The target is an aminopeptidase from Enterococcus, possibly a single domain of it.

Target sequence: MGWMDQLKENFSFSELTGLYQAYQKGNLDIKGLLNNDFLKKYTDFADLDAFMAKLGIKDENQIMDFLKDRGNRQKADQVVNAHTQFDSVIAMLKKALNQ

Starting minibinder sequence: VLLFLILLLMVAYRAFEEAERRARRGGGNEEIRRRIRILRRIIRFLEREIREEVRRRFRRRERN

Computed backbone of the complex, before any changes:
Amino acid sequence: MGWMDQLKENFSFSELTGLYQAYQKGNLDIKGLLNNDFLKKYTDFADLDAFMAKLGIKDENQIMDFLKDRGNRQKADQVVNAHTQFDSVIAMLKKALNQ
Amino acid sequence: VLLFLILLLMVAYRAFEEAERRARRGGGNEEIRRRIRILRRIIRFLEREIREEVRRRFRRRERN
């Protein structure tokens, strides 16, 4: 079993609940996470609009409907793998959180 | 901010769907049901935060 597959699964429930609790208590400041400086350093896109365009999200009101579809979420991992230094969405999130 | 919230919600939806699949196949034990309830709460929170951040971005564009 690959440790990369394990890493993807381990971020799911326990890390989500930890982040959720930390954010609600005011212990997590997310304003600087995955900002334009991060994108320029680790990816080939300059901002969020470029990332969304590669996914096919044409406006911000479509974000929720896009995210509810499994195929679209798999597409996001492919976009991250092709356009960033990371293998997946989860790897990119963990890098941002450990900066 | 918005990209982080988008990606985190994506992971939360994935976890929720996996928990629902396990509940259907395994007959839904209490621990799986508890995880589903917590994941629903996290998802609703992230959806609210994304909507608010989208509104902030729209208002900033309108000022200029």

All structures here are modelled and all binding outcomes are predicted from them; nothing is measured.

## Step 1: position 17

If E17->D is introduced into the binder, predicted binding stays about the same. E17, in the binder's first helix, forms salt bridges with the target's R70 and R73. Aspartate keeps the charge but is shorter, and reaches only R73, while the binder's R14 gains a hydrogen bond to the backbone of that same arginine. The bridge to R70 appears dispensable, or its loss is offset. The reference, meaning the best design so far, remains the starting sequence.

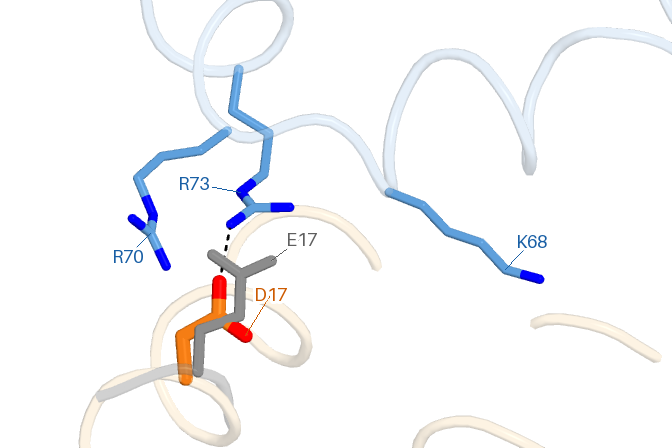
E17->D beside the target's K68, R70 and R73, with the old side chain in gray, the new one in orange and target residues in blue. Here and below, any dashes link polar atoms that lie close in one sampled model; the text counts only contacts that most of the models share.

## Step 2: position 1

With V1->S, the binder is predicted to hold the target more firmly. At the binder's N-terminal tip, valine rests against the target's I30 and K31. Serine instead makes a backbone-to-backbone hydrogen bond with I30 and hydrogen bonds to the backbone of L33 and L34, in a target loop. Loops often expose unpaired backbone groups, so a small polar residue plausibly anchors here better than a hydrophobic one. This design becomes the reference.

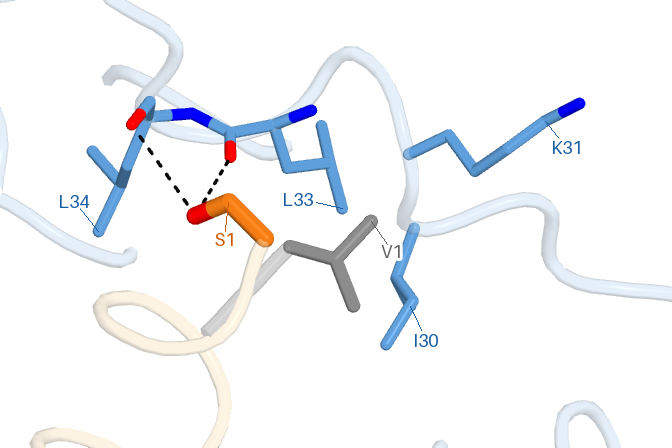
V1->S with the target's I30, K31, L33 and L34.

## Step 3: positions 3, 12, 41 and 49

With L3->D + A12->V + R41->I + E49->R in place, the binder falls far short of the reference in predicted binding. Its L3 sits in a hydrophobic pocket formed by the target's L34, L39, L48 and F51. Aspartate loses L39 and F51 and brings a charge into oily surroundings, which is usually costly.

The binder's V12 meets the target's L16 more fully than alanine does, but I41 nearly loses the target's Y20, and R49 lacks glutamate's hydrogen bond to the target's Y23. The charge in the pocket is a likely suspect, though this step cannot separate the changes. None is kept.

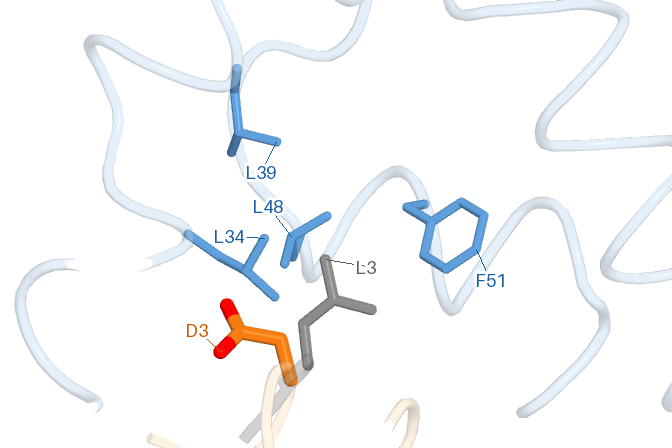
L3->D among the target's L34, L39, L48 and F51.

## Step 4: position 3

The binder is modified through L3->A alone, and its predicted affinity falls. Of the pocket residues that leucine touches, alanine retains only the target's L34. The binder's L7 picks up the target's L34 and F51, apparently without making up the difference. No charge is involved this time, which suggests that filling the pocket matters in itself. L3 stays.

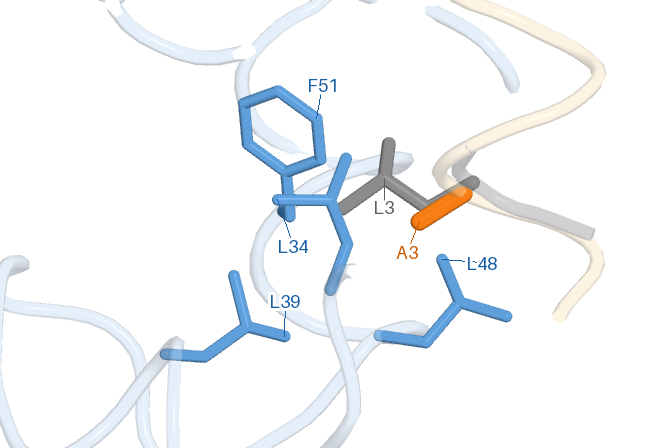
L3->A in the pocket of target residues L34, L39, L48 and F51.

## Step 5: positions 18 and 58

If E18->Q + F58->A is introduced, binding is expected to stay about the same. Neither position, one in each binder helix, has a lasting contact with the target before or after. Removing a charge and an aromatic ring probably matters little because neither is engaged. The reference is unchanged.

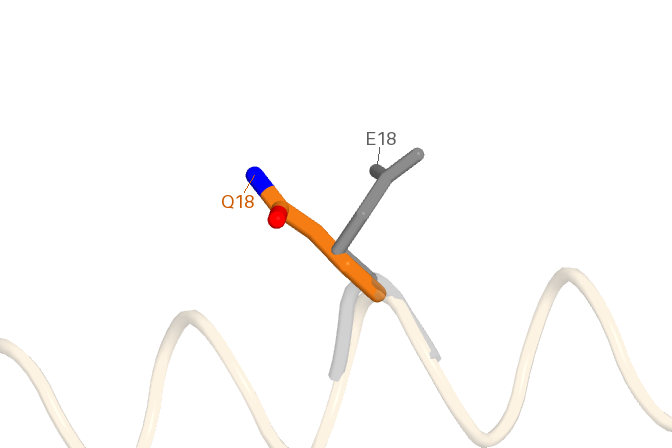
E18->Q, with no target residue close enough to be drawn.

## Step 6: positions 2 and 45

With L2->N + F45->M, the modelled binder holds the target about as firmly as before. Its L2 lies against the target's L48, whereas asparagine only grazes the target's K31. In the second helix, the binder's F45 spans the target's Y20, Y23 and Q24, and methionine keeps only Y20. The binder's S1 also loses its hydrogen bonds. The contacts do not explain why these losses cost so little. Neither change is carried forward.

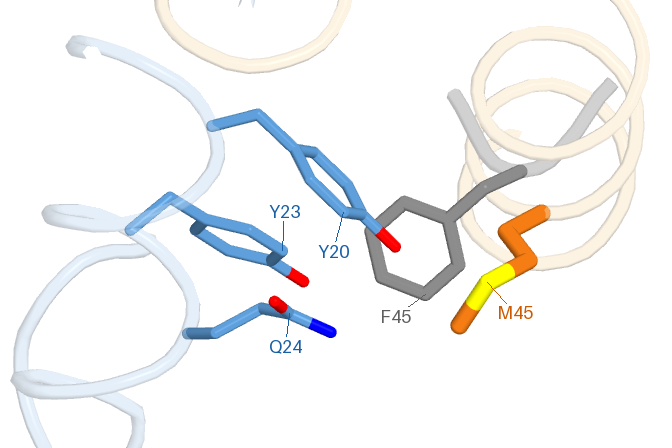
F45->M facing the target's Y20, Y23 and Q24.

## Step 7: positions 14 and 35

With R14->K + R35->E in place, the binder roughly matches the reference in predicted binding. Its R14 forms a salt bridge with the target's D77, which lysine gives up for glancing contacts with the target's N10, R73 and I90.

At binder position 35, glutamate leans on the target's F13 just as arginine does, probably because both offer a nonpolar stalk. New hydrophobic contacts from the binder's I6, L7 and M10 may offset the lost bridge. The reference stands.

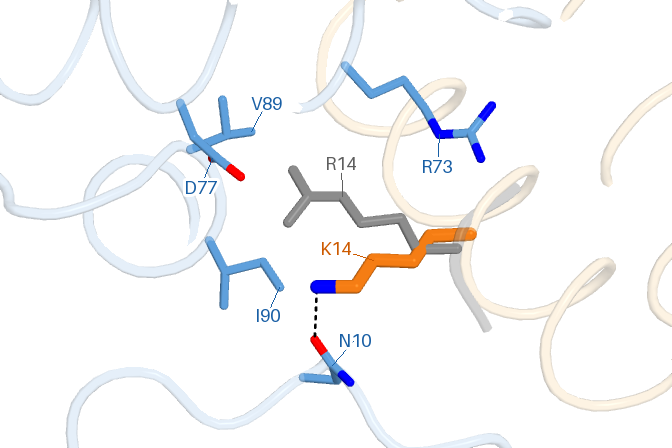
R14->K near the target's N10, R73, D77, V89 and I90.

## Step 8: position 57

Modifying the binder through R57->Y leaves its computed affinity about level. Late in the second helix, R57 forms salt bridges with the target's D49 and E60. Tyrosine instead lays its ring against the target's L48, D49 and M52 and hydrogen bonds to D49. Acidic and hydrophobic groups lie side by side here, so the two residues seem to offer comparable ways of using the same patch. R57 is retained.

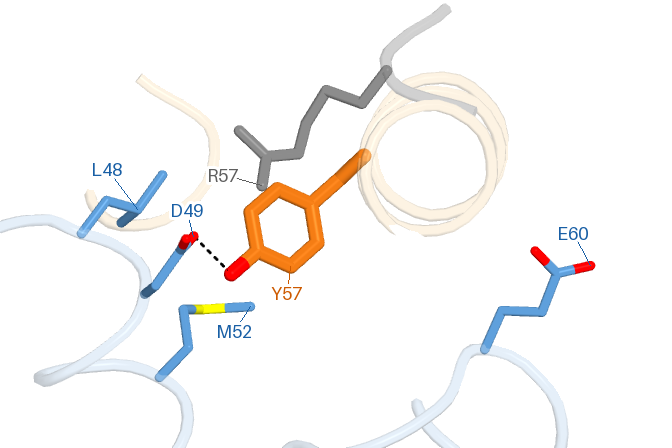
R57->Y with the target's L48, D49, M52 and E60.

## Step 9: positions 35 and 54

If R35->L + V54->K is introduced, predicted binding weakens. The binder's L35 still touches the target's F13. Its K54 keeps valine's contact with the target's E60 and adds hydrogen bonds to the E60 backbone and to N61.

These contacts do not account for the decline, and neither change can be singled out. One possibility is that ordering a flexible lysine and stripping away its water costs more than the new bonds return. Both changes are dropped.

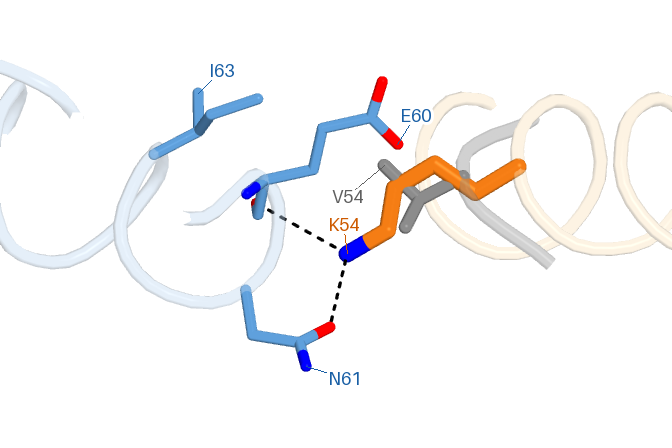
V54->K beside the target's E60, N61 and I63.

## Step 10: position 7

With L7->I, the binder is expected to hold the target just as firmly. Its L7 meets the target's V89 and L93, and isoleucine keeps both while adding L34 and M92. The two side chains are alike in size and hydrophobicity, and the wider contact brings no clear benefit. The reference keeps L7.

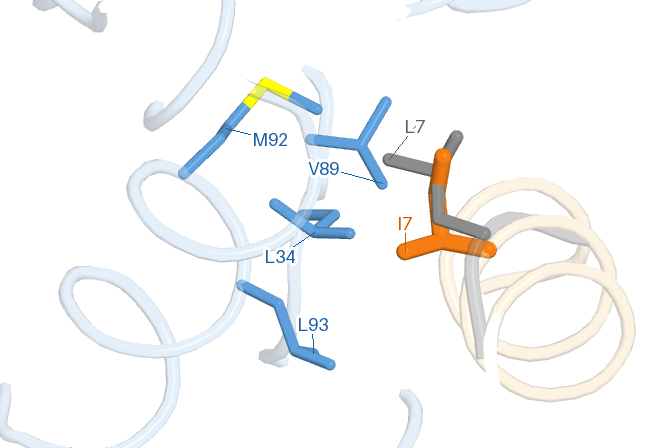
L7->I among the target's L34, V89, M92 and L93.

## Step 11: positions 15 and 58

With A15->V + F58->A in place, the binder is predicted to outperform the reference. In the first helix, A15 only brushes the target's L16, while the larger valine settles against it, plausibly closing a small hydrophobic gap.

Binder position 58 again has no lasting target contact. Since F58->A is part of a neutral pair in step 5, valine is the likelier source of the gain, although it is not tested alone. Both changes enter the reference.

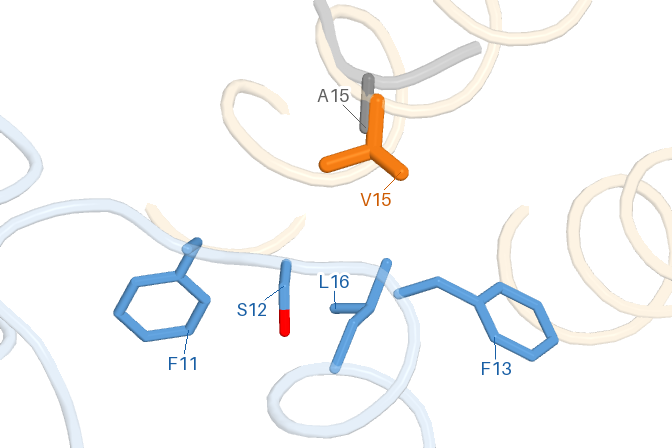
A15->V near the target's F11, S12, F13 and L16.

## Step 12: position 50

When the binder is modified through I50->M, its predicted affinity falls. From the second helix, I50 touches the target's M64, and methionine extends to the target's I63 as well. The contacts alone do not explain the loss. A compact, branched side chain may suit this spot better than a long, flexible one that must be held still on binding. The change is discarded.

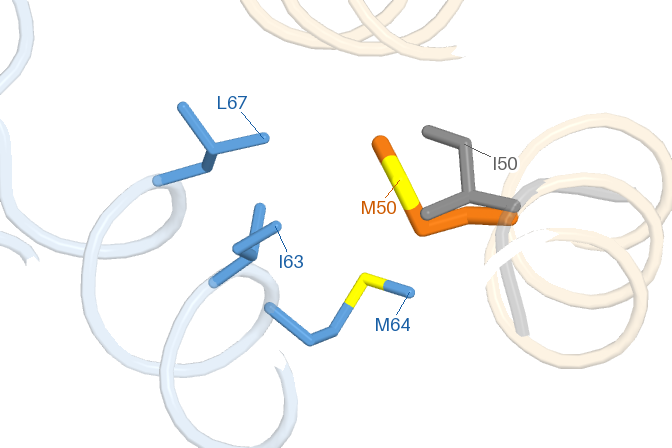
I50->M with the target's I63, M64 and L67.

## Step 13: positions 7, 11, 18 and 50

If L7->A + V11->K + E18->Q + I50->V is introduced, predicted binding improves. The binder's V11 touches the target's F11 and L93. Lysine instead runs along the target's L16, L19 and I90 and forms a salt bridge with its E15. This suits a side chain with a nonpolar stem and a charged tip.

The binder's A7 keeps the target's L93 but gives up L34, F51 and V89. Its Q18 lightly brushes the target's E9 and S12, and its V50 preserves the contact with the target's M64. The smaller residues may let the helices settle differently, as the binder's F4 now reaches the target's Y23. The gain belongs to the set as a whole, and all four changes are carried forward.

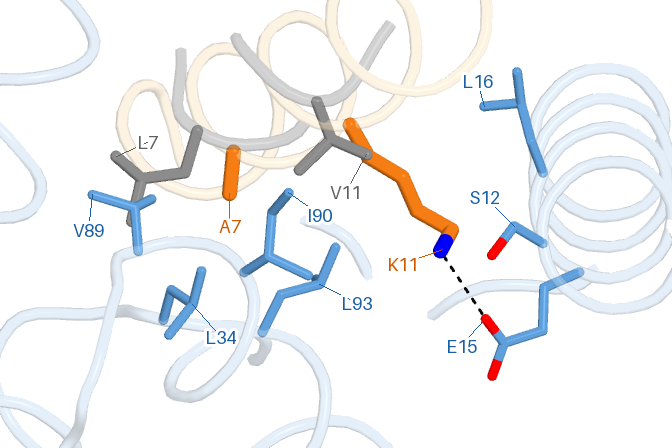
V11->K and L7->A with the target's S12, E15, L16, L34, V89, I90 and L93.

## Step 14: positions 1, 7, 35 and 57

With S1->M + A7->F + R35->E + R57->Y, the binder is predicted to hold the target far less firmly. Its M1 touches the target's Y23, I30 and K31 and makes a backbone hydrogen bond with L34, but loses serine's bonds to I30 and L33. Its bulky F7 leaves the target's L93 for F51 and V80, and its K11 loses the bridge to the target's E15.

The binder's E35 gives up a hydrogen bond to the target's N10, while Y57 trades the bridge to the target's E60 for a hydrogen bond to D49. The last two changes appear in neutral steps earlier, so suspicion leans toward positions 1 and 7, without isolating either. The reference is unchanged.

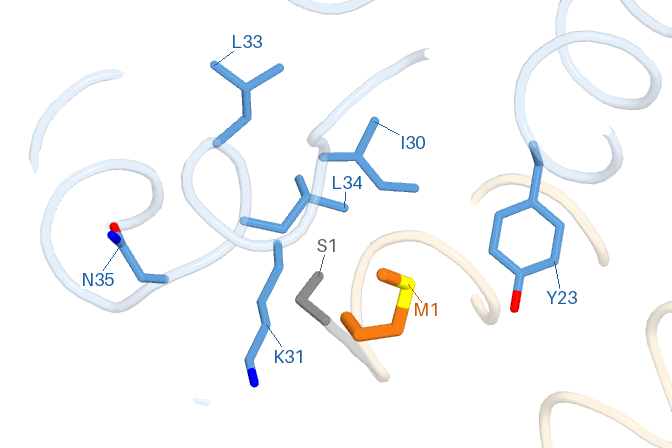
S1->M with the target's Y23, I30, K31, L33, L34 and N35.

## Step 15: position 57

With only R57->Y in place, the binder matches the current reference in predicted binding. Arginine's salt bridge with the target's E60 gives way to ring contacts with the target's L48 and M52 and a hydrogen bond to D49. The exchange again looks even, so this change by itself is unlikely to explain step 14. R57 stays.

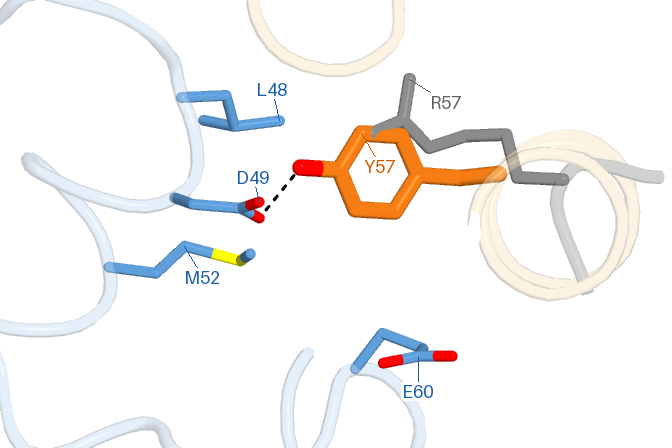
R57->Y beside the target's L48, D49, M52 and E60.

## Step 16: positions 2, 3, 6 and 47

The binder is modified through L2->I + L3->F + I6->L + E47->Q, and its computed affinity falls. Its I2 and Q47 keep their contacts with the target's L48 and M64, respectively. Its F3 retains leucine's pocket partners and adds the target's F45 and M92, while its L6 adds the target's L48 to I63 and L67.

Farther along the helix, the binder loses the salt bridges from R14 to the target's D77 and from E17 to the target's R70. An overfilled pocket could be shifting the helix, but no single change can be blamed. None is kept.

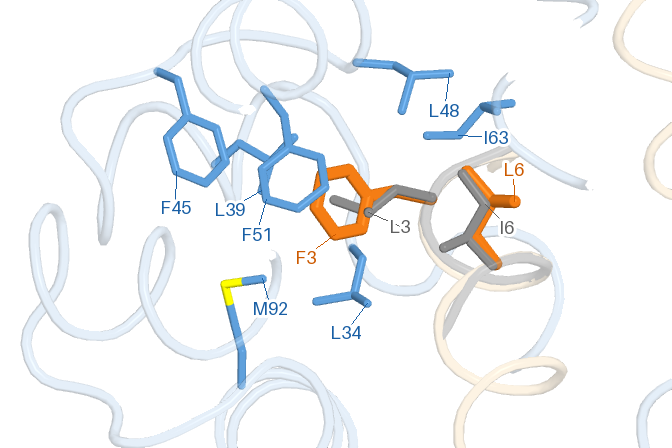
L3->F and I6->L among the target's L34, L39, F45, L48, F51, I63 and M92.

## The resulting design

The best design overall comes from step 13 and carries V1->S + L7->A + V11->K + A15->V + E18->Q + I50->V + F58->A. It is predicted to bind far better than the starting design, with a confidently modelled interface.

Final sequence: SLLFLIALLMKAYRVFEQAERRARRGGGNEEIRRRIRILRRIIRFLEREVREEVRRRARRRERN

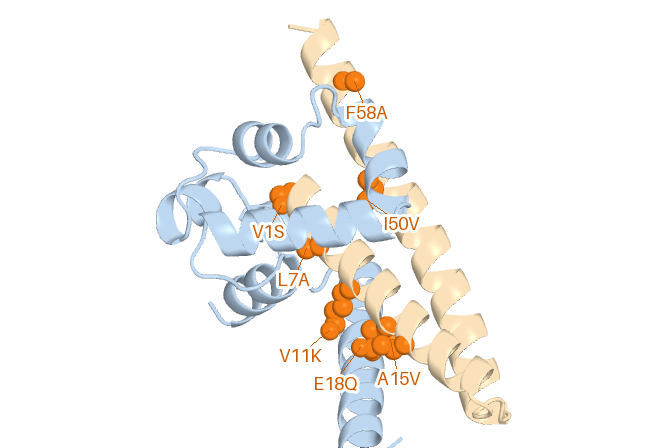
The whole final complex, with the target in pale blue, the binder in pale orange and side chains that differ from the start as orange spheres.

## What the target wants

The predictions favor a largely hydrophobic first helix with polar anchors. Serine at binder position 1 pairs with the target backbone at I30, L33 and L34, and leucine at position 3 fills the pocket of L34, L39, L48 and F51. The binder's F4, I6 and M10 extend this hydrophobic face, though F4 and M10 are never varied. Favored within combinations are alanine at 7, lysine at 11 reaching the target's E15, and valine at 15 against the target's L16.

The second helix covers the target's F13, Y20, Y23 and M64, with a compact, branched residue preferred at binder position 50. Binder position 57 accepts arginine or tyrosine, positions 18 and 58 appear tolerant, and the salt bridges from 14 and 17 seem individually negotiable.

The predictions argue against alanine at binder position 3 and methionine at 50. On the weaker evidence of combined changes, they also discourage a charge or an aromatic ring at 3, bulky residues at 1 and 7, and lysine at 54. Added contacts alone do not reliably improve predicted binding to this target.